# Nanobody variants against a bacterial DUF3143 domain-containing protein

Target, a bacterial DUF3143 domain-containing protein: MITQRSPHPLWYLEVLEQACTANWQLTTEEVEQLIGVKPHCHRDETVYQRGNWRFTKVGKLGGQTAWRVSKESES

Starting nanobody, numbered sequentially along the chain: QLQLVESGGGLVQAGGSMRLSCAASGSIAKYIVGWHRQAPGKQRELVAAILVRRTIYDDSVKGRFTISRDNTKNTVYLQMNSLKVEDTAVYYCARYWNNGDEPTDYWGQGTQVTVSS

A model of the two together, with the target as the first chain:
């Protein structure tokens, strides 16, 4: 039973929760690892929202845009 | 289809150490990989995960467990030190994948870790 592979386990949400709680700055590549798409903003916007998560531009990290994670209710 | 095979489990006395390995049939280099565990009668819980440049640990294992990765061998490790009886569980390796539409995980079969007092 436990050896089955399926497209539904949600443990990546625990990673997002930790990033939010610990106030991590994530690179664009790291955000893509978590949500499957690169975050992007319209001109003059700093927030990318996907589902219940918000990713806010906060600077640069290793030559990539740095993002901070918050939940939709924390905007 | 990615396959993950855990090994290294067994019986160990409290205070001892053990190293688990998770061999992948494909690349893990740019993926999130994690170790989970499930004790009898409990829900499966995340123990540790490794991203590109970060590691995450459950509070109950911080300072005792270390996750690491060897991308040339497609293998992830969990070094477990100062083991406690409450660490007894089946330990599972998982690799997270998201194609932009639907997140999926790949799971191994698990390896039993038993810590005796």
């Amino acid at each position: 039973m436990i050896t089955q592979r399926s497209p539904h386990p949600l443990w990546y949400l625990e990673v997002l929760e930790q990033a939010c709680t610990a106030n991590w700055q994530l690179t664009t590549e790291e955000v893509e690892q978590l949500i499957g798409v690169k975050p992007h903003c319209h001109r003059d916007e700093t927030v990318y929202q996907r589902g219940n998560w918000r990713f806010t531009k906060v600077g640069k990290l290793g030559g990539q845009t740095a993002w901070r994670v918050s939940k939709e209710s924390e905007s | 289809q990615l396959q993950l095979v855990e090994s290294g489990g067994g019986l160990v006395q409290a205070g001892g150490s053990m190293r688990l390995s998770c061999a992948a049939s494909g690349s893990i280099a740019k993926y999130i990989v994690g170790w989970h565990r499930q004790a009898p009668g409990k829900q499966r819980e995340l123990v540790a995960a490794i991203l590109v440049r970060r590691t995450i640990y459950d509070d109950s294992v911080k300072g005792r467990f270390t996750i690491s990765r060897d991308n040339t061998k497609n293998t992830v490790y969990l070094q477990m030190n100062s083991l406690k009886v409450e660490d007894t569980a089946v330990y599972y390796c998982a690799r997270y994948w998201n194609n932009g539409d639907e997140p999926t995980d790949y799971w191994g079969q698990g390896t039993q870790v038993t810590v005796s007092s």

All structures here are computed models of the complex, so each binding outcome is a prediction rather than a measurement.

## p.Glu102Tyr

Binder Glu102, in CDR3, has no stable contact with the target. The tyrosine variant is level with the starting design by the score, so the start remains the incumbent. Tyrosine finds no partner either, which probably explains the tie.

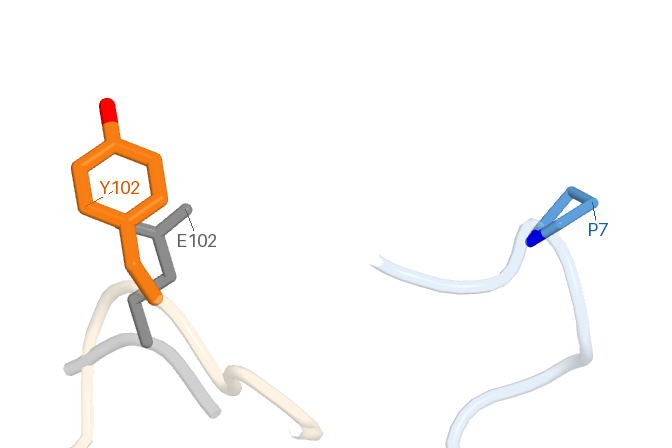
The p.Glu102Tyr change near target Pro7, with the old side chain gray, the new one orange and the target blue. These views use one predicted model apiece and draw its polar contacts as dashes; the text follows the consensus of the predictions, so the two can differ.

## p.Tyr106Asp

Binder Tyr106, also in CDR3, likewise lacks a consistent partner. The score barely separates this variant from the incumbent, which stays. Aspartate does not engage the target, and binder Asp105 loses its hydrogen bond to target Trp11 at no evident cost.

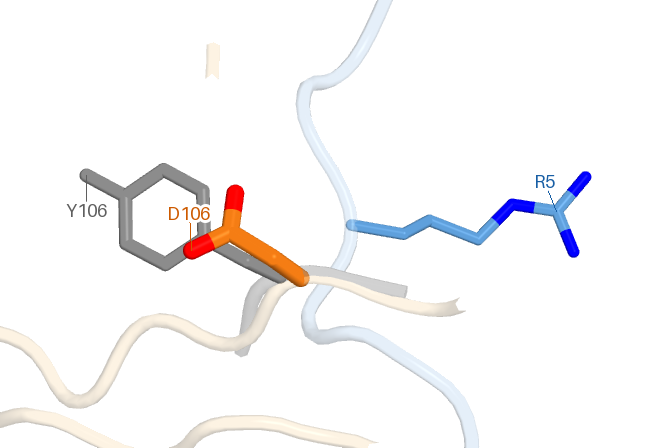
The p.Tyr106Asp change with target Arg5.

## p.Leu51Val

In CDR2, binder Leu51 grazes target Val15 and Gln33. Valine is about equal by the score and is not adopted. It rests against target Glu30 and Leu34, suggesting that a smaller hydrophobic residue also fits.

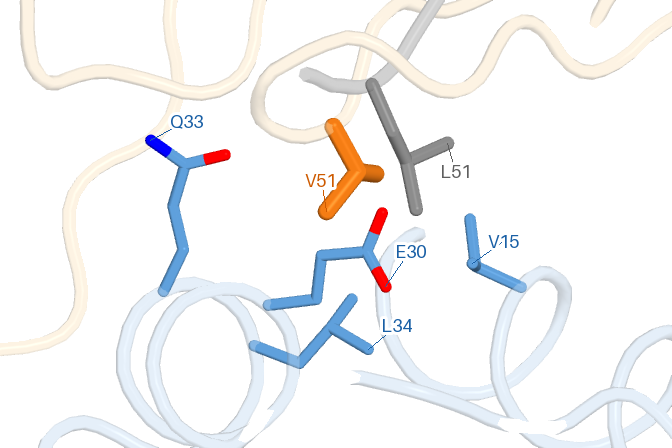
The p.Leu51Val change with target Val15, Glu30, Gln33 and Leu34.

## p.Ile32Leu, p.Thr55Ile, p.Asp101Tyr and p.Pro103Val

Binder Ile32 (CDR1) contacts target Trp11, Gln33 and Leu34, while binder Thr55 (CDR2) brushes target Trp24. In CDR3, Asp101 has no regular partner and Pro103 meets target Tyr12. The combination is superior by the score and becomes the incumbent.

Leu32 retains only target Trp11, Val103 keeps target Tyr12, and Ile55 and Tyr101 make no lasting contact. Binder Leu51 and Val52 gain packing against target Leu34 and Glu30, respectively. CDR2 may sit better, but this variant cannot assign credit to one change.

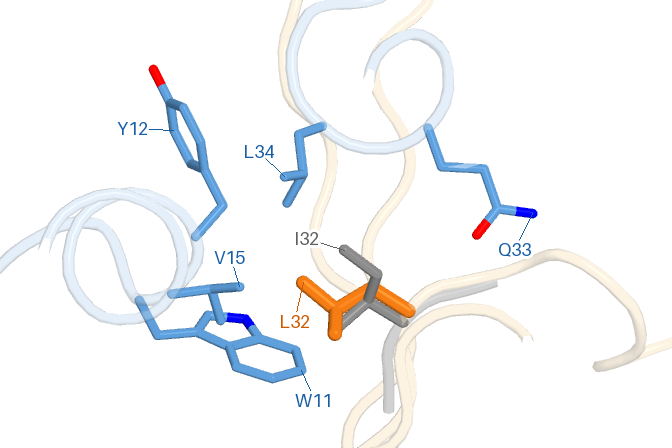
The p.Ile32Leu change with target Trp11, Val15, Gln33 and Leu34.

## p.Asp105Phe

Binder Asp105, in CDR3, hydrogen-bonds to target Trp11. By the score, phenylalanine is inferior, and aspartate stays. The variant has no reliable pose, so contacts cannot explain the result, though the ring may be too bulky.

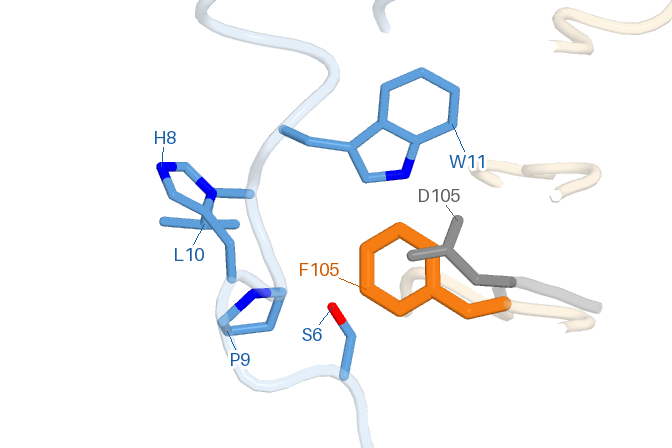
The p.Asp105Phe change with target His8, Pro9 and Trp11.

## p.Leu51Lys

Binder Leu51 now lies against target Glu30, Gln33 and Leu34. Lysine proves far inferior by the score and is discarded. The modeled placement is uncertain, but since valine was tolerated, burying a charge beside target Leu34 is a plausible cause.

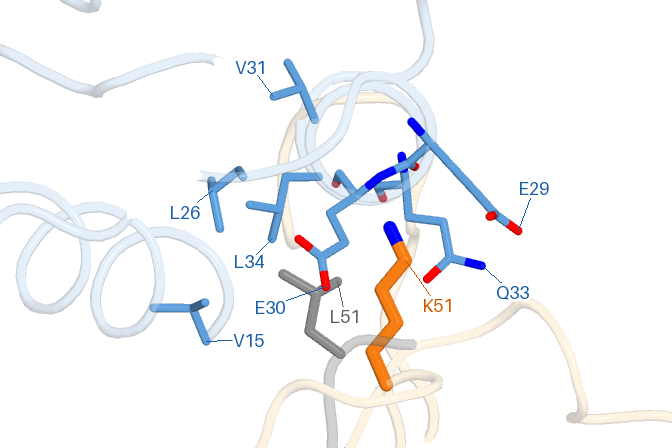
The p.Leu51Lys variant laid onto the earlier design's pose, with target Glu30, Gln33 and Leu34.

## p.Arg54Asn

Binder Arg54, in CDR2, touches target Trp24 and Leu26 and hydrogen-bonds to the backbone of target Gln25. The asparagine variant, superior by the score, takes over as incumbent.

Asn54 preserves the Trp24 and Gln25 interactions. Binder Arg53 gains a salt bridge to target Glu30, and binder Tyr31 and Ile56 pick up target Gln33 and Gln18, respectively, although some contacts elsewhere lapse. The shorter side chain may give its neighbors room to settle.

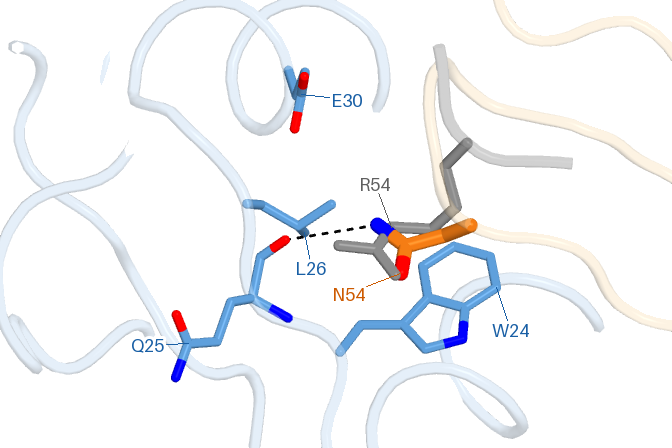
The p.Arg54Asn change with target Trp24, Gln25, Leu26 and Glu30.

## p.Asn98Arg

In CDR3, binder Asn98 hydrogen-bonds to the target backbone at Leu34 and leans on target Ile35 and Gly36. Arginine roughly ties by the score, so asparagine remains. Arg98 keeps those contacts and adds hydrogen bonds to target Tyr12 and the Ile35 backbone, while binder Val103 loses target Tyr12. That loss, or the cost of ordering a long side chain, may cancel the gains.

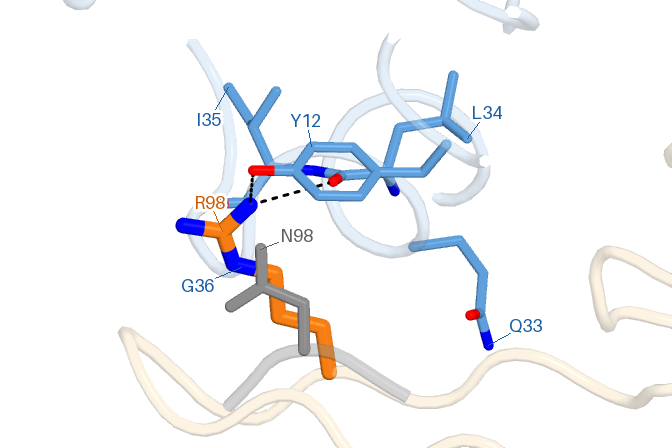
The p.Asn98Arg change with target Tyr12, Leu34, Ile35 and Gly36.

## p.Tyr31Thr, p.Leu51Val, p.Tyr96Asn and p.Gly100Ile

Binder Tyr31 (CDR1) contacts target Gln33, and binder Leu51 contacts target Leu34. In CDR3, Tyr96 nestles against target Trp11, Tyr12 and Leu34 and hydrogen-bonds to the Leu34 backbone, while the Gly100 backbone bonds to target Arg50. Together the changes are far inferior by the score, and none is kept.

Asn96 loses target Leu34, Ile100 loses target Arg50, and Thr31 only skims target Gln33. Val51 packs as it did when tolerated alone, so suspicion falls on the other three.

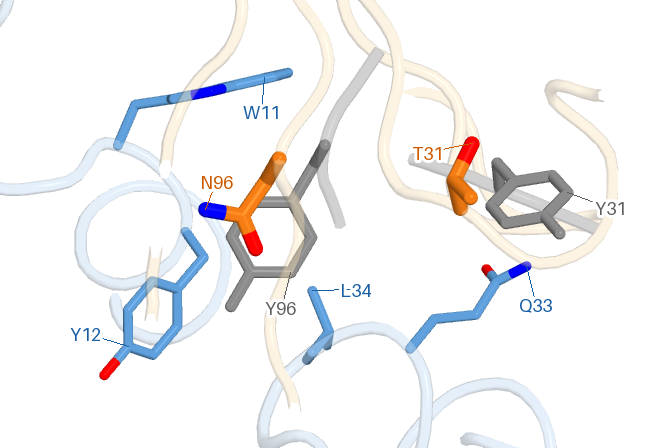
The p.Tyr96Asn and p.Tyr31Thr changes with target Trp11, Tyr12, Gln33 and Leu34.

## p.Tyr31Val

Binder Tyr31 rests on target Gln33. The score rates valine inferior, leaving the incumbent in place. Val31 hardly reaches the glutamine, suggesting that the length and flat face of tyrosine are useful.

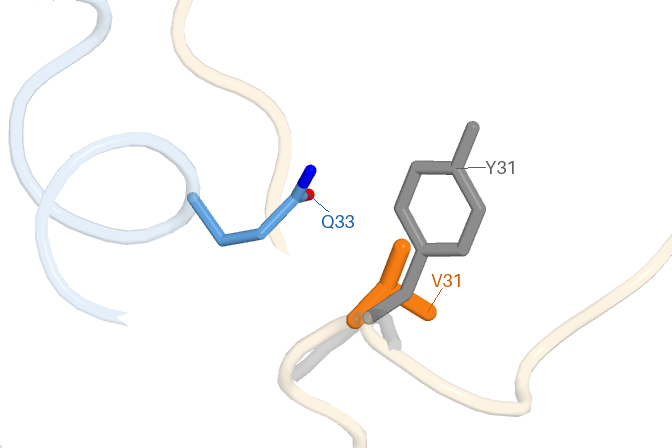
The p.Tyr31Val change with target Gln33.

## p.Arg53Tyr

Binder Arg53, in CDR2, forms a salt bridge with target Glu30 and touches target Leu61. Tyrosine is inferior by the score and is dropped. It packs against target Thr27 and Glu30, and its backbone hydrogen-bonds to Glu30, but these contacts apparently cannot replace the charge pair.

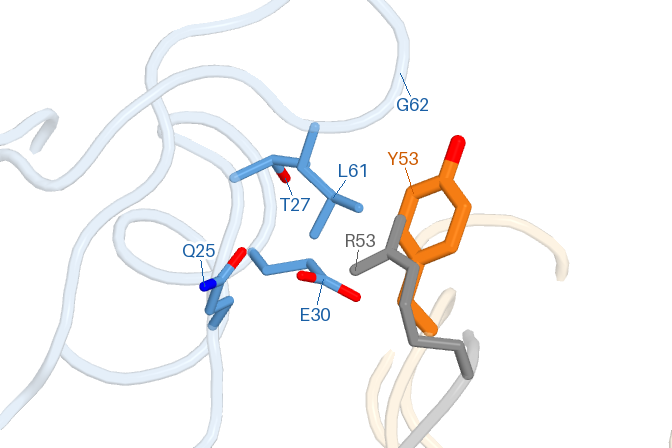
The p.Arg53Tyr change with target Thr27, Glu30 and Leu61.

## p.Asn98Phe

Binder Asn98 bonds to the target's Leu34 backbone and contacts its Ile35 and Gly36. With phenylalanine the design is inferior by the score, so the incumbent holds. The ring meets target His8, Leu34 and Ile35 but cannot donate the hydrogen bond that asparagine and arginine both supply, a likely reason for the decline.

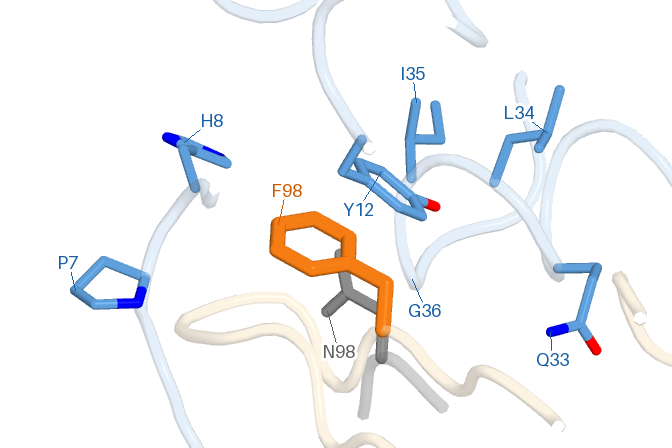
The p.Asn98Phe change with target His8, Leu34, Ile35 and Gly36.

## p.Tyr96Asp

Binder Tyr96 spans target Trp11, Tyr12 and Leu34. This single change is far inferior by the score and is rejected. Asp96 makes only glancing contact with target Trp11, Tyr12 and Gln33, and binder Lys30, Tyr31 and Asp105 lose interactions too. A short, charged side chain probably leaves this hydrophobic patch poorly covered.

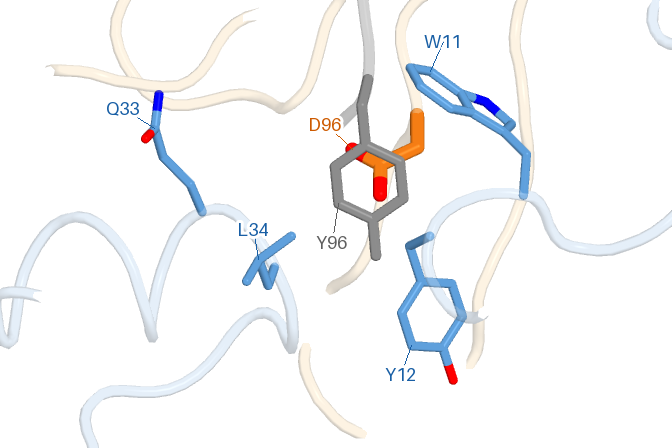
The p.Tyr96Asp change with target Trp11, Tyr12, Gln33 and Leu34.

## p.Lys30Leu, p.Val33Met, p.Tyr96Leu and p.Asn98Ile

In CDR1, Lys30 forms a salt bridge with target Glu29, and Val33 grazes target Trp11. Binder Tyr96 covers target Trp11, Tyr12 and Leu34, and both it and binder Asn98 bond to the Leu34 backbone. By the score the variant is far inferior, and the incumbent stands.

The pose shifts. Leu30 cannot form the salt bridge, Met33 has no stable partner, and Leu96 keeps only target Trp11. Ile98 finds target Tyr12, Val15, Leu16 and Leu34, which seemingly fails to compensate, though no single change can be blamed.

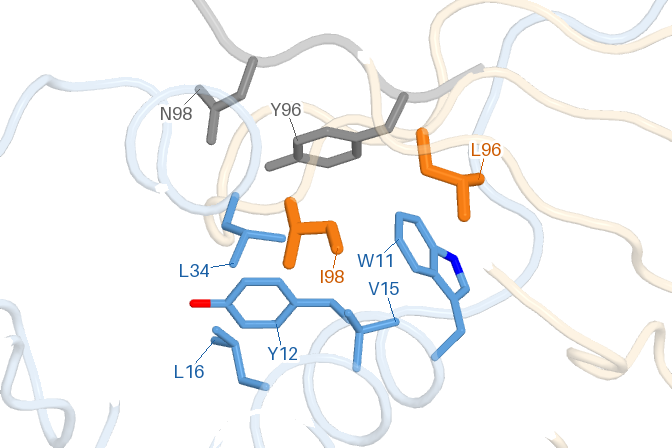
The p.Asn98Ile and p.Tyr96Leu changes, with the old binder laid onto the new pose, beside target Trp11, Tyr12, Val15 and Leu34.

## p.Asp105Ser

Binder Asp105 both touches and hydrogen-bonds to target Trp11. Serine is comparable by the score and is not carried forward. It keeps the hydrogen bond, so the charge seems dispensable. Given the phenylalanine result, being small and polar may matter more.

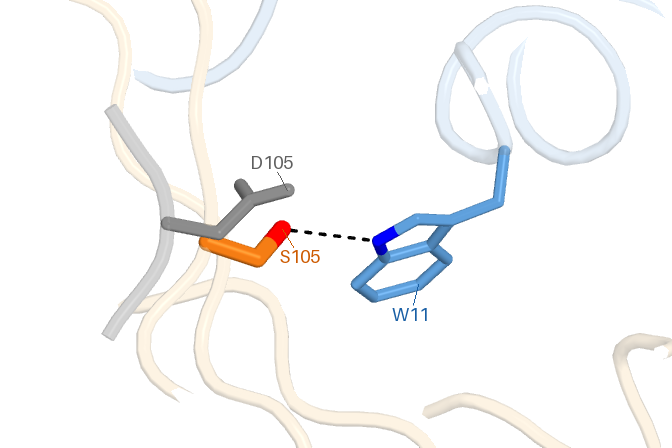
The p.Asp105Ser change with target Trp11.

## p.Leu32Ile

Binder Leu32 now contacts target Trp11 and Val15, and this change restores the starting residue. The reversion is far inferior by the score, so leucine stays.

Ile32 keeps target Trp11 but trades Val15 for Gln33 and Leu34. Binder Lys30 loses its salt bridge, and binder Tyr31 loses target Gln33. Isoleucine branches closer to the backbone, which may reposition CDR1. This suggests that leucine contributed to the earlier four-change gain.

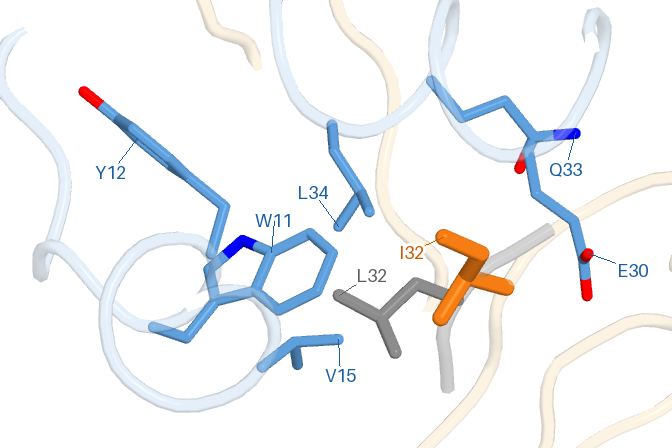
The p.Leu32Ile change with target Trp11, Val15, Gln33 and Leu34.

## p.Ile56Tyr

Binder Ile56, in CDR2, sits against target Val15, Gln18 and Trp24. Tyrosine is superior by the score and joins the incumbent. Of those contacts it keeps only Gln18, but it adds a hydrogen bond to target Glu14. A long side chain with a hydroxyl tip probably suits this polar part of the helix.

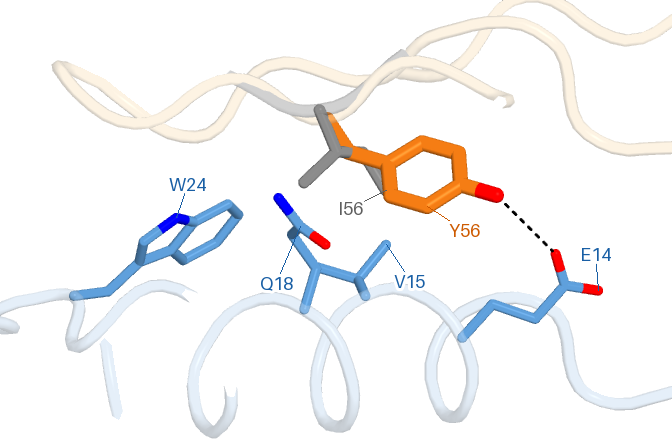
The p.Ile56Tyr change with target Glu14, Val15, Gln18 and Trp24.

## The final design

The best design overall: QLQLVESGGGLVQAGGSMRLSCAASGSIAKYLVGWHRQAPGKQRELVAAILVRNIYYDDSVKGRFTISRDNTKNTVYLQMNSLKVEDTAVYYCARYWNNGYEVTDYWGQGTQVTVSS

It carries p.Ile32Leu, p.Arg54Asn, p.Thr55Ile, p.Ile56Tyr, p.Asp101Tyr and p.Pro103Val. It is far superior to the start by the score, and its interface is predicted with confidence. The changes at 55, 101 and 103 are never tested alone.

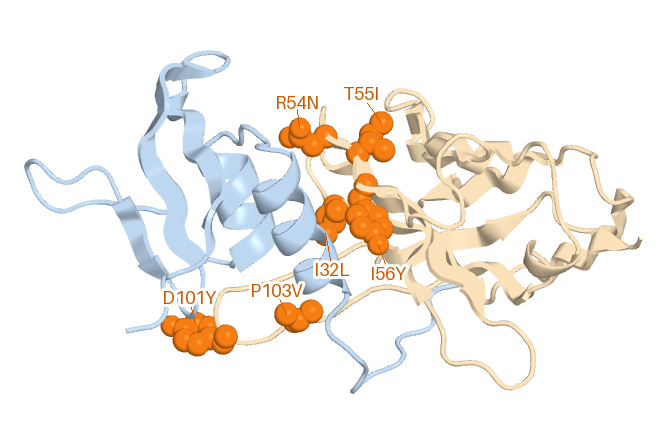
The whole final complex, with the target pale blue, the binder pale orange and side chains that differ from the start as orange spheres.

## What the target wants from a binder

The predictions favor covering the target's helical patch of Trp11, Tyr12, Val15 and Leu34 with binder Tyr96, Leu32 and an aliphatic residue at 51. Around it, they favor binder Arg53 opposite target Glu30, Tyr31 against target Gln33, a compact Asn54 at the target's Gln25 backbone, and Tyr56 reaching target Glu14. Binder position 98 appears to need a hydrogen-bond donor, and 105 a small polar residue.

The predictions disfavor lysine at binder position 51, aspartate at 96, isoleucine at 32, valine at 31, tyrosine at 53, and phenylalanine at 98 or 105. Extra contacts alone do not ensure better predicted binding, so each change is best judged along with what its neighbors gain or lose.